# Nanobody variants against a PIN domain nuclease

Target, the PIN domain nuclease of a toxin-antitoxin system: MPVLDASALLALTYREDGHDHVAAQLGDDAVVSAVNWSEMLQKISAHGGDADRIGDMLRAMGLRIEPLDAEDARRAARLYPHTREAVLSLGDRACLALAARLGRVAITADRAWKNVDGLALDDDVVRIDLIRG

Starting nanobody, numbered sequentially along the chain: QVQLQESGGGLVQPGGSLRLSCAASGFTISDYASYWVRQAPEKGLEWVSVILGKSGRTYYADSVKGRFTVSRDNAKNTLYLQMNSLKPEDAAQYYCAKTAYDEYNTMNVVRGQGTQVTVSS

A model of the two together, with the target as the first chain:
Amino acid sequence: MPVLDASALLALTYREDGHDHVAAQLGDDAVVSAVNWSEMLQKISAHGGDADRIGDMLRAMGLRIEPLDAEDARRAARLYPHTREAVLSLGDRACLALAARLGRVAITADRAWKNVDGLALDDDVVRIDLIRG
Amino acid sequence: QVQLQESGGGLVQPGGSLRLSCAASGFTISDYASYWVRQAPEKGLEWVSVILGKSGRTYYADSVKGRFTVSRDNAKNTLYLQMNSLKPEDAAQYYCAKTAYDEYNTMNVVRGQGTQVTVSS
Repeated sequence: MPVLDASALLALTYREDGHDHVAAQLGDDAVVSAVNWSEMLQKISAHGGDADRIGDMLRAMGLRIEPLDAEDARRAARLYPHTREAVLSLGDRACLALAARLGRVAITADRAWKNVDGLALDDDVVRIDLIRG
Repeated sequence: QVQLQESGGGLVQPGGSLRLSCAASGFTISDYASYWVRQAPEKGLEWVSVILGKSGRTYYADSVKGRFTVSRDNAKNTLYLQMNSLKPEDAAQYYCAKTAYDEYNTMNVVRGQGTQVTVSS
């Protein structure tokens, strides 16, 4: 039951290296933060793709979207000092906060996320799975 | 040419069973994840189950867990959905589907024409 970031979903969408790993995760009760959902849709549109059609397909394949509530937003802010040098965005930190709260692994294409694997966040632990490498 | 063709739908009473089939041609079914999805009137497409390509692991939507079983016969290149303990809310057009990539390497979905499942007393 993984939490996917925008880079993982884009790898599936555009057949990037690791796309098979992501496809397998969609059948395993996969979740995405609404922030990463928005980022993915924006990037698809910016590249001339049909973001609504892709989003509809991903949801039909079992992807669930979780809102960023105020407590997860606070926890994403607490991650900033630990992720600033890795240049992790608000969206990246929202993904990490969600995964930590759910006790699930965060799945990404971004190698920089390795720097926060095992990081404590309140009573939870951040766990990272790279889709390629 | 890649094709998926669903069959086995029909009318069944609540509590009854049906077995849907999905014949695949133009590709090897075990190389891909294969999905069952459904669409009821006035509803969007709903994910039902998946069987993963190489591993063969299966997953189900909460609404069907314990009642439905997805399987495949690689020798016949065919996907199955065994539906038991059917409820009126299971009535829908059922499709098998797989992901594919178009000529621009953008994700798309290949599916068949579907097969209708009707559940009524």

All structures and binding outcomes described here were computer predictions, not measurements.

## 1. Mutant Y101R

Arginine replaced Y101 in the binder's CDR3, which hydrogen-bonded to the backbone of target L12 and lay against target R15 and H19. The replacement was predicted to be very harmful, and the starting design remained the reference. No reliable binding pose emerged, perhaps because the ring was lost and a positive charge was placed beside R15.

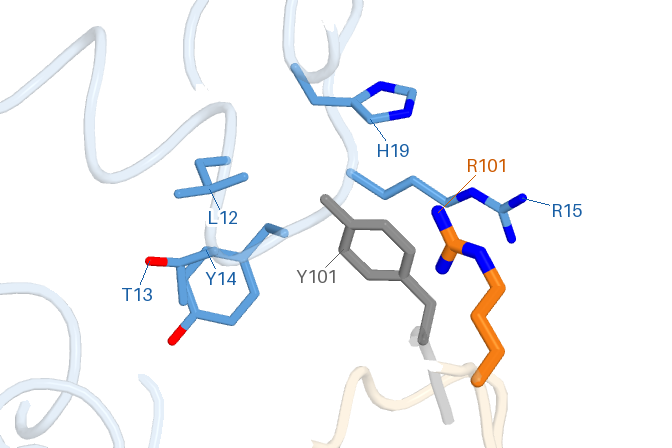
Y101R overlaid on the reference pose near target L12, R15 and H19, with the old side chain gray, the new one orange and target residues blue. Here and below, any dashes link polar atoms that lie close in one sampled model; only those that persist from model to model count as bonds in the text.

## 2. Mutant T99L

CDR3 residue T99, which rested against target M61, became leucine. This was predicted to be helpful, and the mutant became the reference. L99 only grazed target L12 and A23, so its contacts did not readily explain the gain, although a nonpolar side chain may have suited these hydrophobic neighbours better.

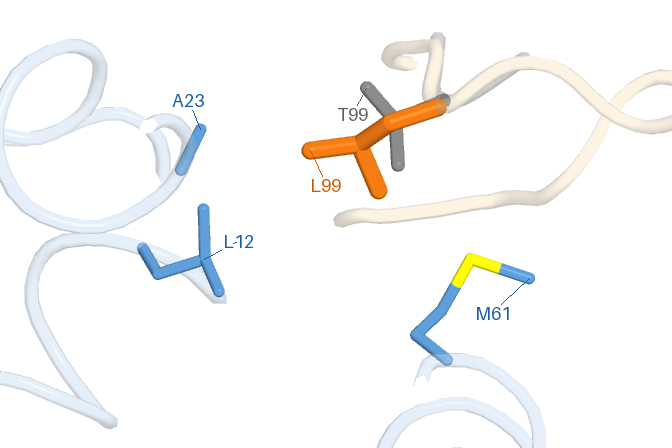
T99L with target L12, A23 and M61.

## 3. Mutant Y101K

Lysine took the place of binder Y101, which in the new reference hydrogen-bonded to target H19 and the L12 backbone while touching R15. The predicted effect was strongly harmful. The binder could not be placed with confidence, suggesting that a flexible, positive side chain was a poor substitute for the ring and its hydroxyl.

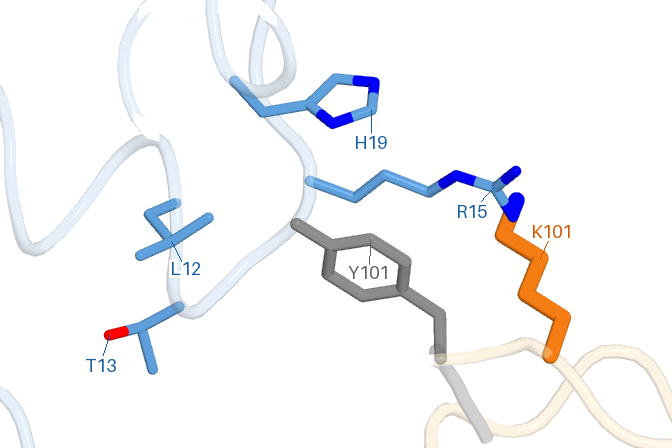
Y101K overlaid on the reference pose near target L12, R15 and H19.

## 4. Mutant N105L

N105 in CDR3, which both leaned on target R15 and hydrogen-bonded to it, was changed to leucine. The change was predicted to be very harmful. No dependable complex was obtained. Leucine is close to asparagine in size, so the missing polar amide was the likely cause.

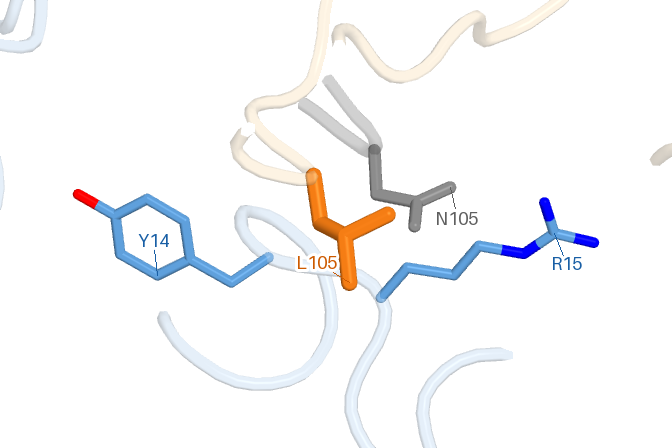
N105L with target Y14 and R15.

## 5. Mutant Y101G

Glycine removed the side chain of binder Y101, which reached target L12, R15 and H19. The removal was predicted to do severe harm, and the pose became uncertain. Since glycine adds no charge, the tyrosine's own contacts probably mattered, though a looser loop could also have contributed.

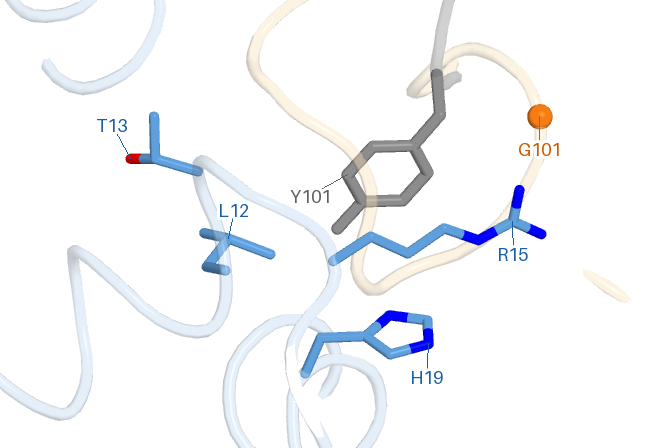
Y101G superimposed on the reference pose beside target L12, R15 and H19.

## 6. Mutant Y101E

Glutamate put a negative charge at binder position 101, where tyrosine met target R15 and bonded to L12 and H19. This was predicted to be highly harmful. No convincing pose was found, and any attraction to R15 apparently could not make up for losing an aromatic ring and a hydrogen-bond donor.

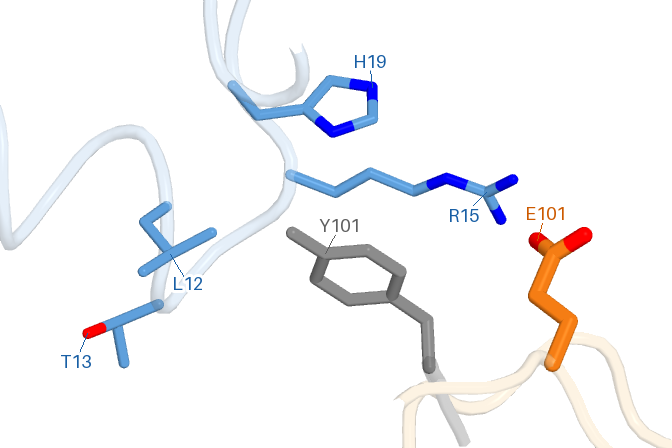
Y101E overlaid on the reference pose near target L12, R15 and H19.

## 7. Mutant N105K

Binder N105, a hydrogen-bond partner of target R15, was exchanged for lysine. A large harmful effect was predicted, with no trustworthy pose. Lysine's charged amine cannot accept a hydrogen bond from arginine and may also have repelled it.

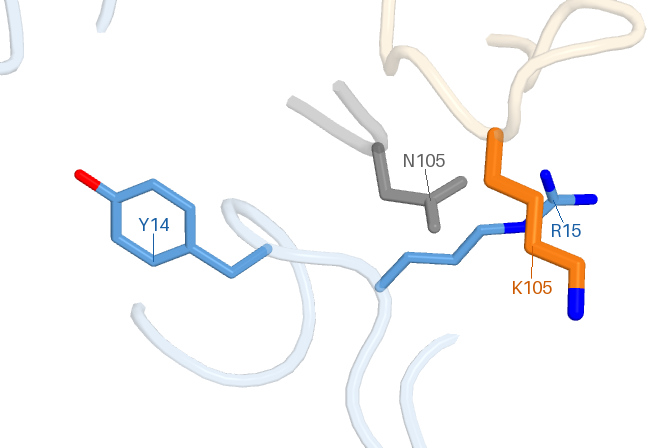
N105K superimposed on the reference pose beside target Y14 and R15.

## 8. Mutant N105W

Tryptophan replaced binder N105 at its contact with target R15. The replacement was predicted to be very harmful and left the binding arrangement unresolved. Aromatic rings can stack on arginine, but here a bulky ring seemed unable to stand in for a small hydrogen-bond acceptor.

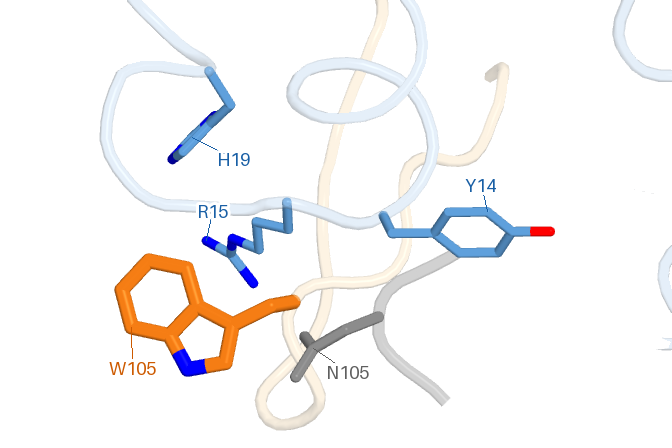
N105W overlaid on the reference pose near target Y14, R15 and H19.

## 9. Mutant M107T

CDR3 residue M107 became threonine. The methionine nestled among L12, T13, I54, M57 and L58 on the target's helices and shared a backbone-to-backbone hydrogen bond with T13. Threonine was predicted to be strongly harmful and gave no reliable pose. It was probably too short and polar for this largely hydrophobic pocket.

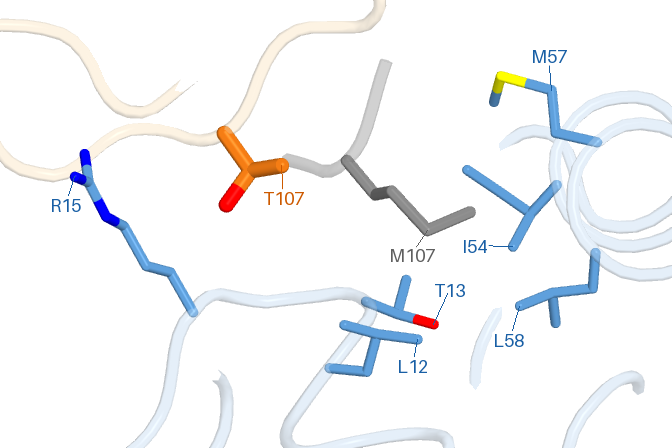
M107T overlaid on the reference pose among target L12, T13, I54, M57 and L58.

## 10. Mutant N105Y

Tyrosine was substituted for binder N105, which hydrogen-bonded to target R15. The predicted harm was large, and the complex could not be modelled confidently. Tyrosine can form hydrogen bonds, but its hydroxyl presumably lay too far from the backbone to mimic the asparagine.

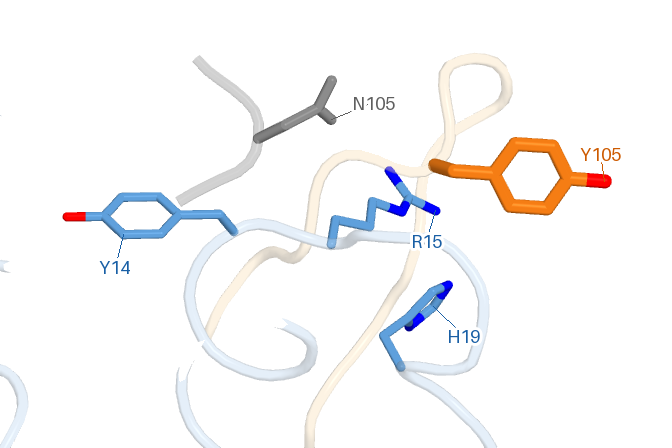
N105Y superimposed on the reference pose beside target Y14, R15 and H19.

## 11. Mutant M107Y

Binder M107, seated among target L12, T13, I54, M57 and L58, was changed to tyrosine. This was predicted to be very harmful. No credible pose resulted, possibly because a rigid ring with a polar tip matched neither the shape nor the chemistry of the pocket.

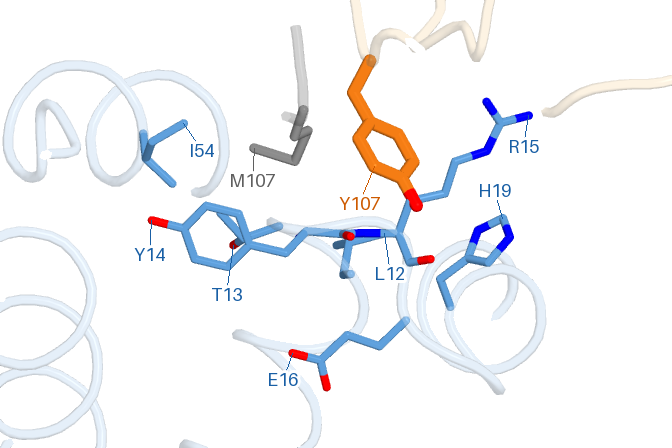
M107Y overlaid on the reference pose near target L12, T13, Y14, R15 and I54.

## 12. Mutant N108L

Leucine replaced N108 in CDR3, which hydrogen-bonded to target R53. The replacement was predicted to be harmless but brought no clear benefit, so it was not kept. L108 lost the bond and merely brushed target M57, implying that this side-chain bond contributed little.

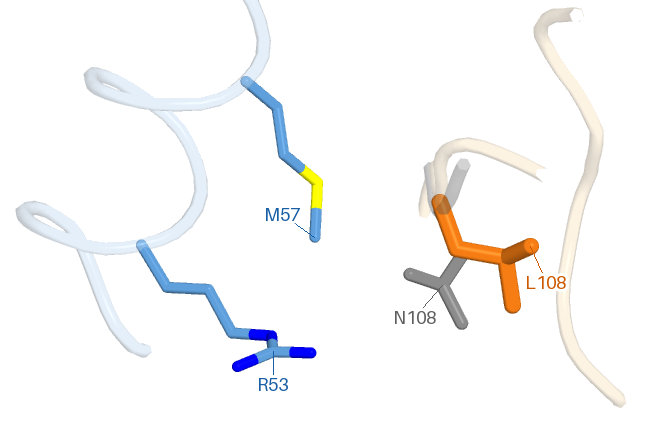
N108L with target R53 and M57.

## 13. Mutant M107L

Leucine took the place of binder M107 in the pocket lined by target L12, T13, I54, M57 and L58. It was predicted to be helpful and joined T99L in the reference. L107 kept the contacts with L12, T13 and M57 and the backbone bond to T13, but no longer reached I54 or L58. Contacts alone did not account for the improvement; leucine may have supplied similar hydrophobic bulk with less flexibility to lose on binding.

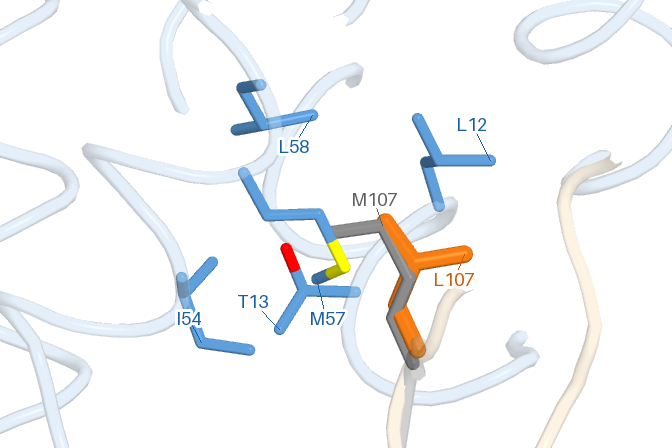
M107L with target L12, T13, I54, M57 and L58.

## 14. Mutant V109L

CDR3 residue V109, which touched target M57 and M61, was lengthened to leucine. The change was predicted to be very helpful, and the reference now carried T99L, M107L and V109L. L109 itself contacted only M61, but binder W47, L52 and Y59 picked up contacts with target A60, D28 and D29, respectively. The longer side chain may therefore have helped the wider binding face settle against the target.

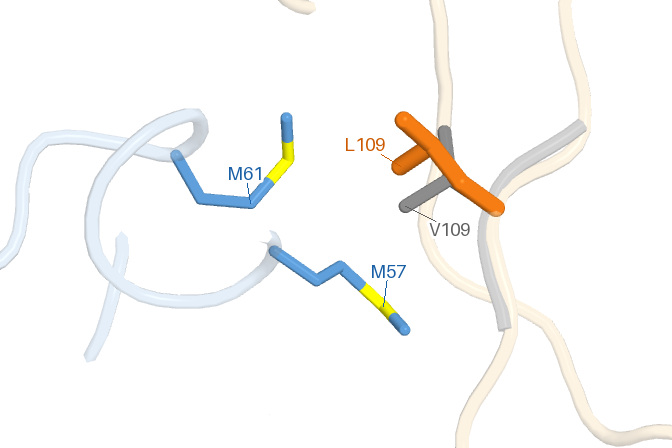
V109L with target M57 and M61.

## 15. Mutant Y35I

Y35 in CDR1, which lay against target G27 and M61, became isoleucine. A strongly harmful effect was predicted. I35 touched target A60 and M61, and the binder shifted. Binder W47 lost target M61 and G62, while binder Y59 moved its hydrogen bond from target D28 to D29. New contacts from binder T106 to target Y14 and binder L109 to target M57 did not compensate, suggesting that the tyrosine had helped set the binder's orientation.

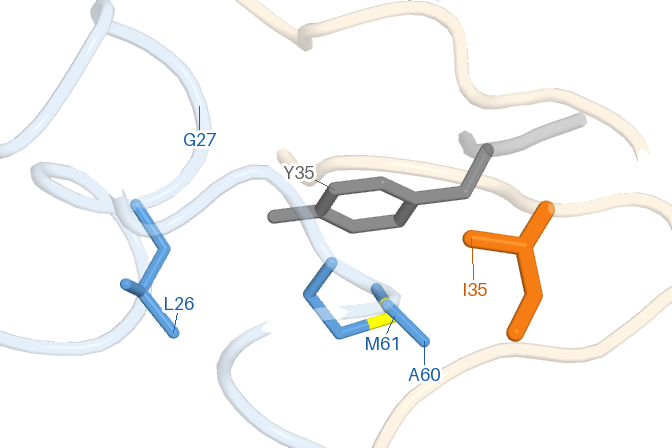
Y35I with target L26, G27, A60 and M61.

## 16. Mutant L99R

Arginine replaced binder L99, which in the reference rested on target A23 and M61. The replacement was predicted to be highly harmful. No dependable pose remained, probably because a long, charged side chain was difficult to bury against this nonpolar surface.

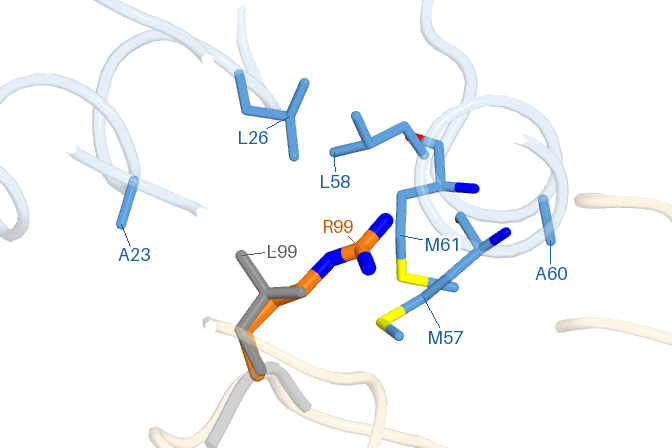
L99R overlaid on the reference pose near target A23, L26, L58 and M61.

## 17. Mutant N105F

Binder N105, still hydrogen-bonded to target R15, was exchanged for phenylalanine. This was predicted to be very harmful, and the reference was retained. F105 lay against R15 without the hydrogen bond, and binder L109 gained a contact with target M57. The result supported the inference that touching R15 was not enough without the polar interaction.

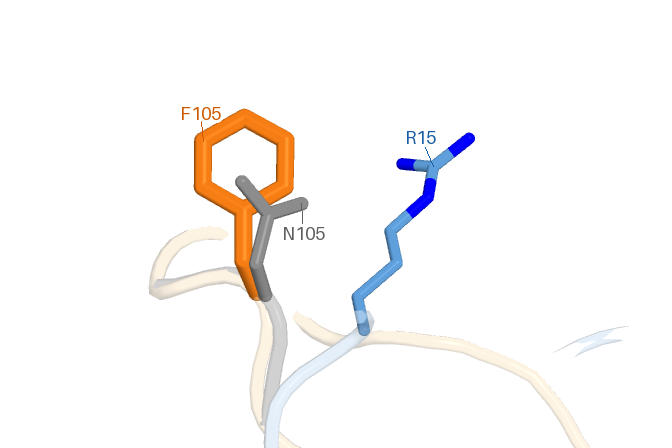
N105F with target R15.

## Best design

Mutant 14, combining T99L, M107L and V109L, ranked highest. Its interface was modelled with confidence, and it was predicted to bind far better than the starting design.

Its sequence: QVQLQESGGGLVQPGGSLRLSCAASGFTISDYASYWVRQAPEKGLEWVSVILGKSGRTYYADSVKGRFTVSRDNAKNTLYLQMNSLKPEDAAQYYCAKLAYDEYNTLNLVRGQGTQVTVSS

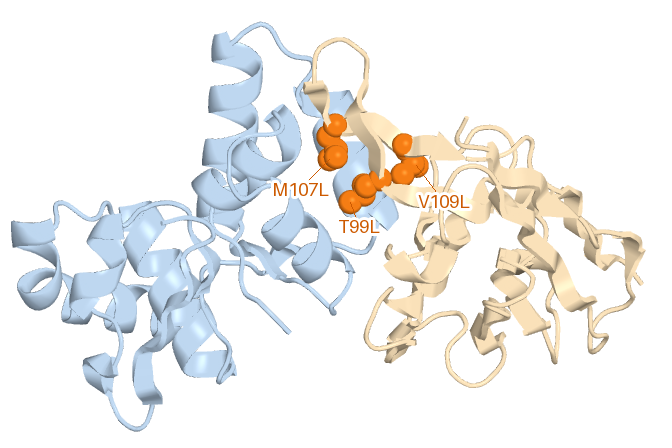
The final complex, with the target pale blue, the binder pale orange and side chains that differ from the start as orange spheres.

## What the predictions favored

The predictions favored leucine at binder positions 99, 107 and 109, facing the hydrophobic helical surface formed by target L12, A23, M57 and M61. Fit appeared to matter as well as hydrophobicity, since leucine outranked methionine at 107 and valine at 109.

Around target R15, they favored specific hydrogen-bonding side chains: binder Y101, bonded to the target L12 backbone, and binder N105, bonded to R15 itself. Tyrosine was also preferred to isoleucine at binder position 35, where it appeared to keep binder W47 and Y59 aligned with the target. Binder position 108 accepted either asparagine or leucine.

The replacements to avoid in the binder, on these predictions, were all those tried at 101 and 105, arginine at 99, threonine or tyrosine at 107, and isoleucine at 35.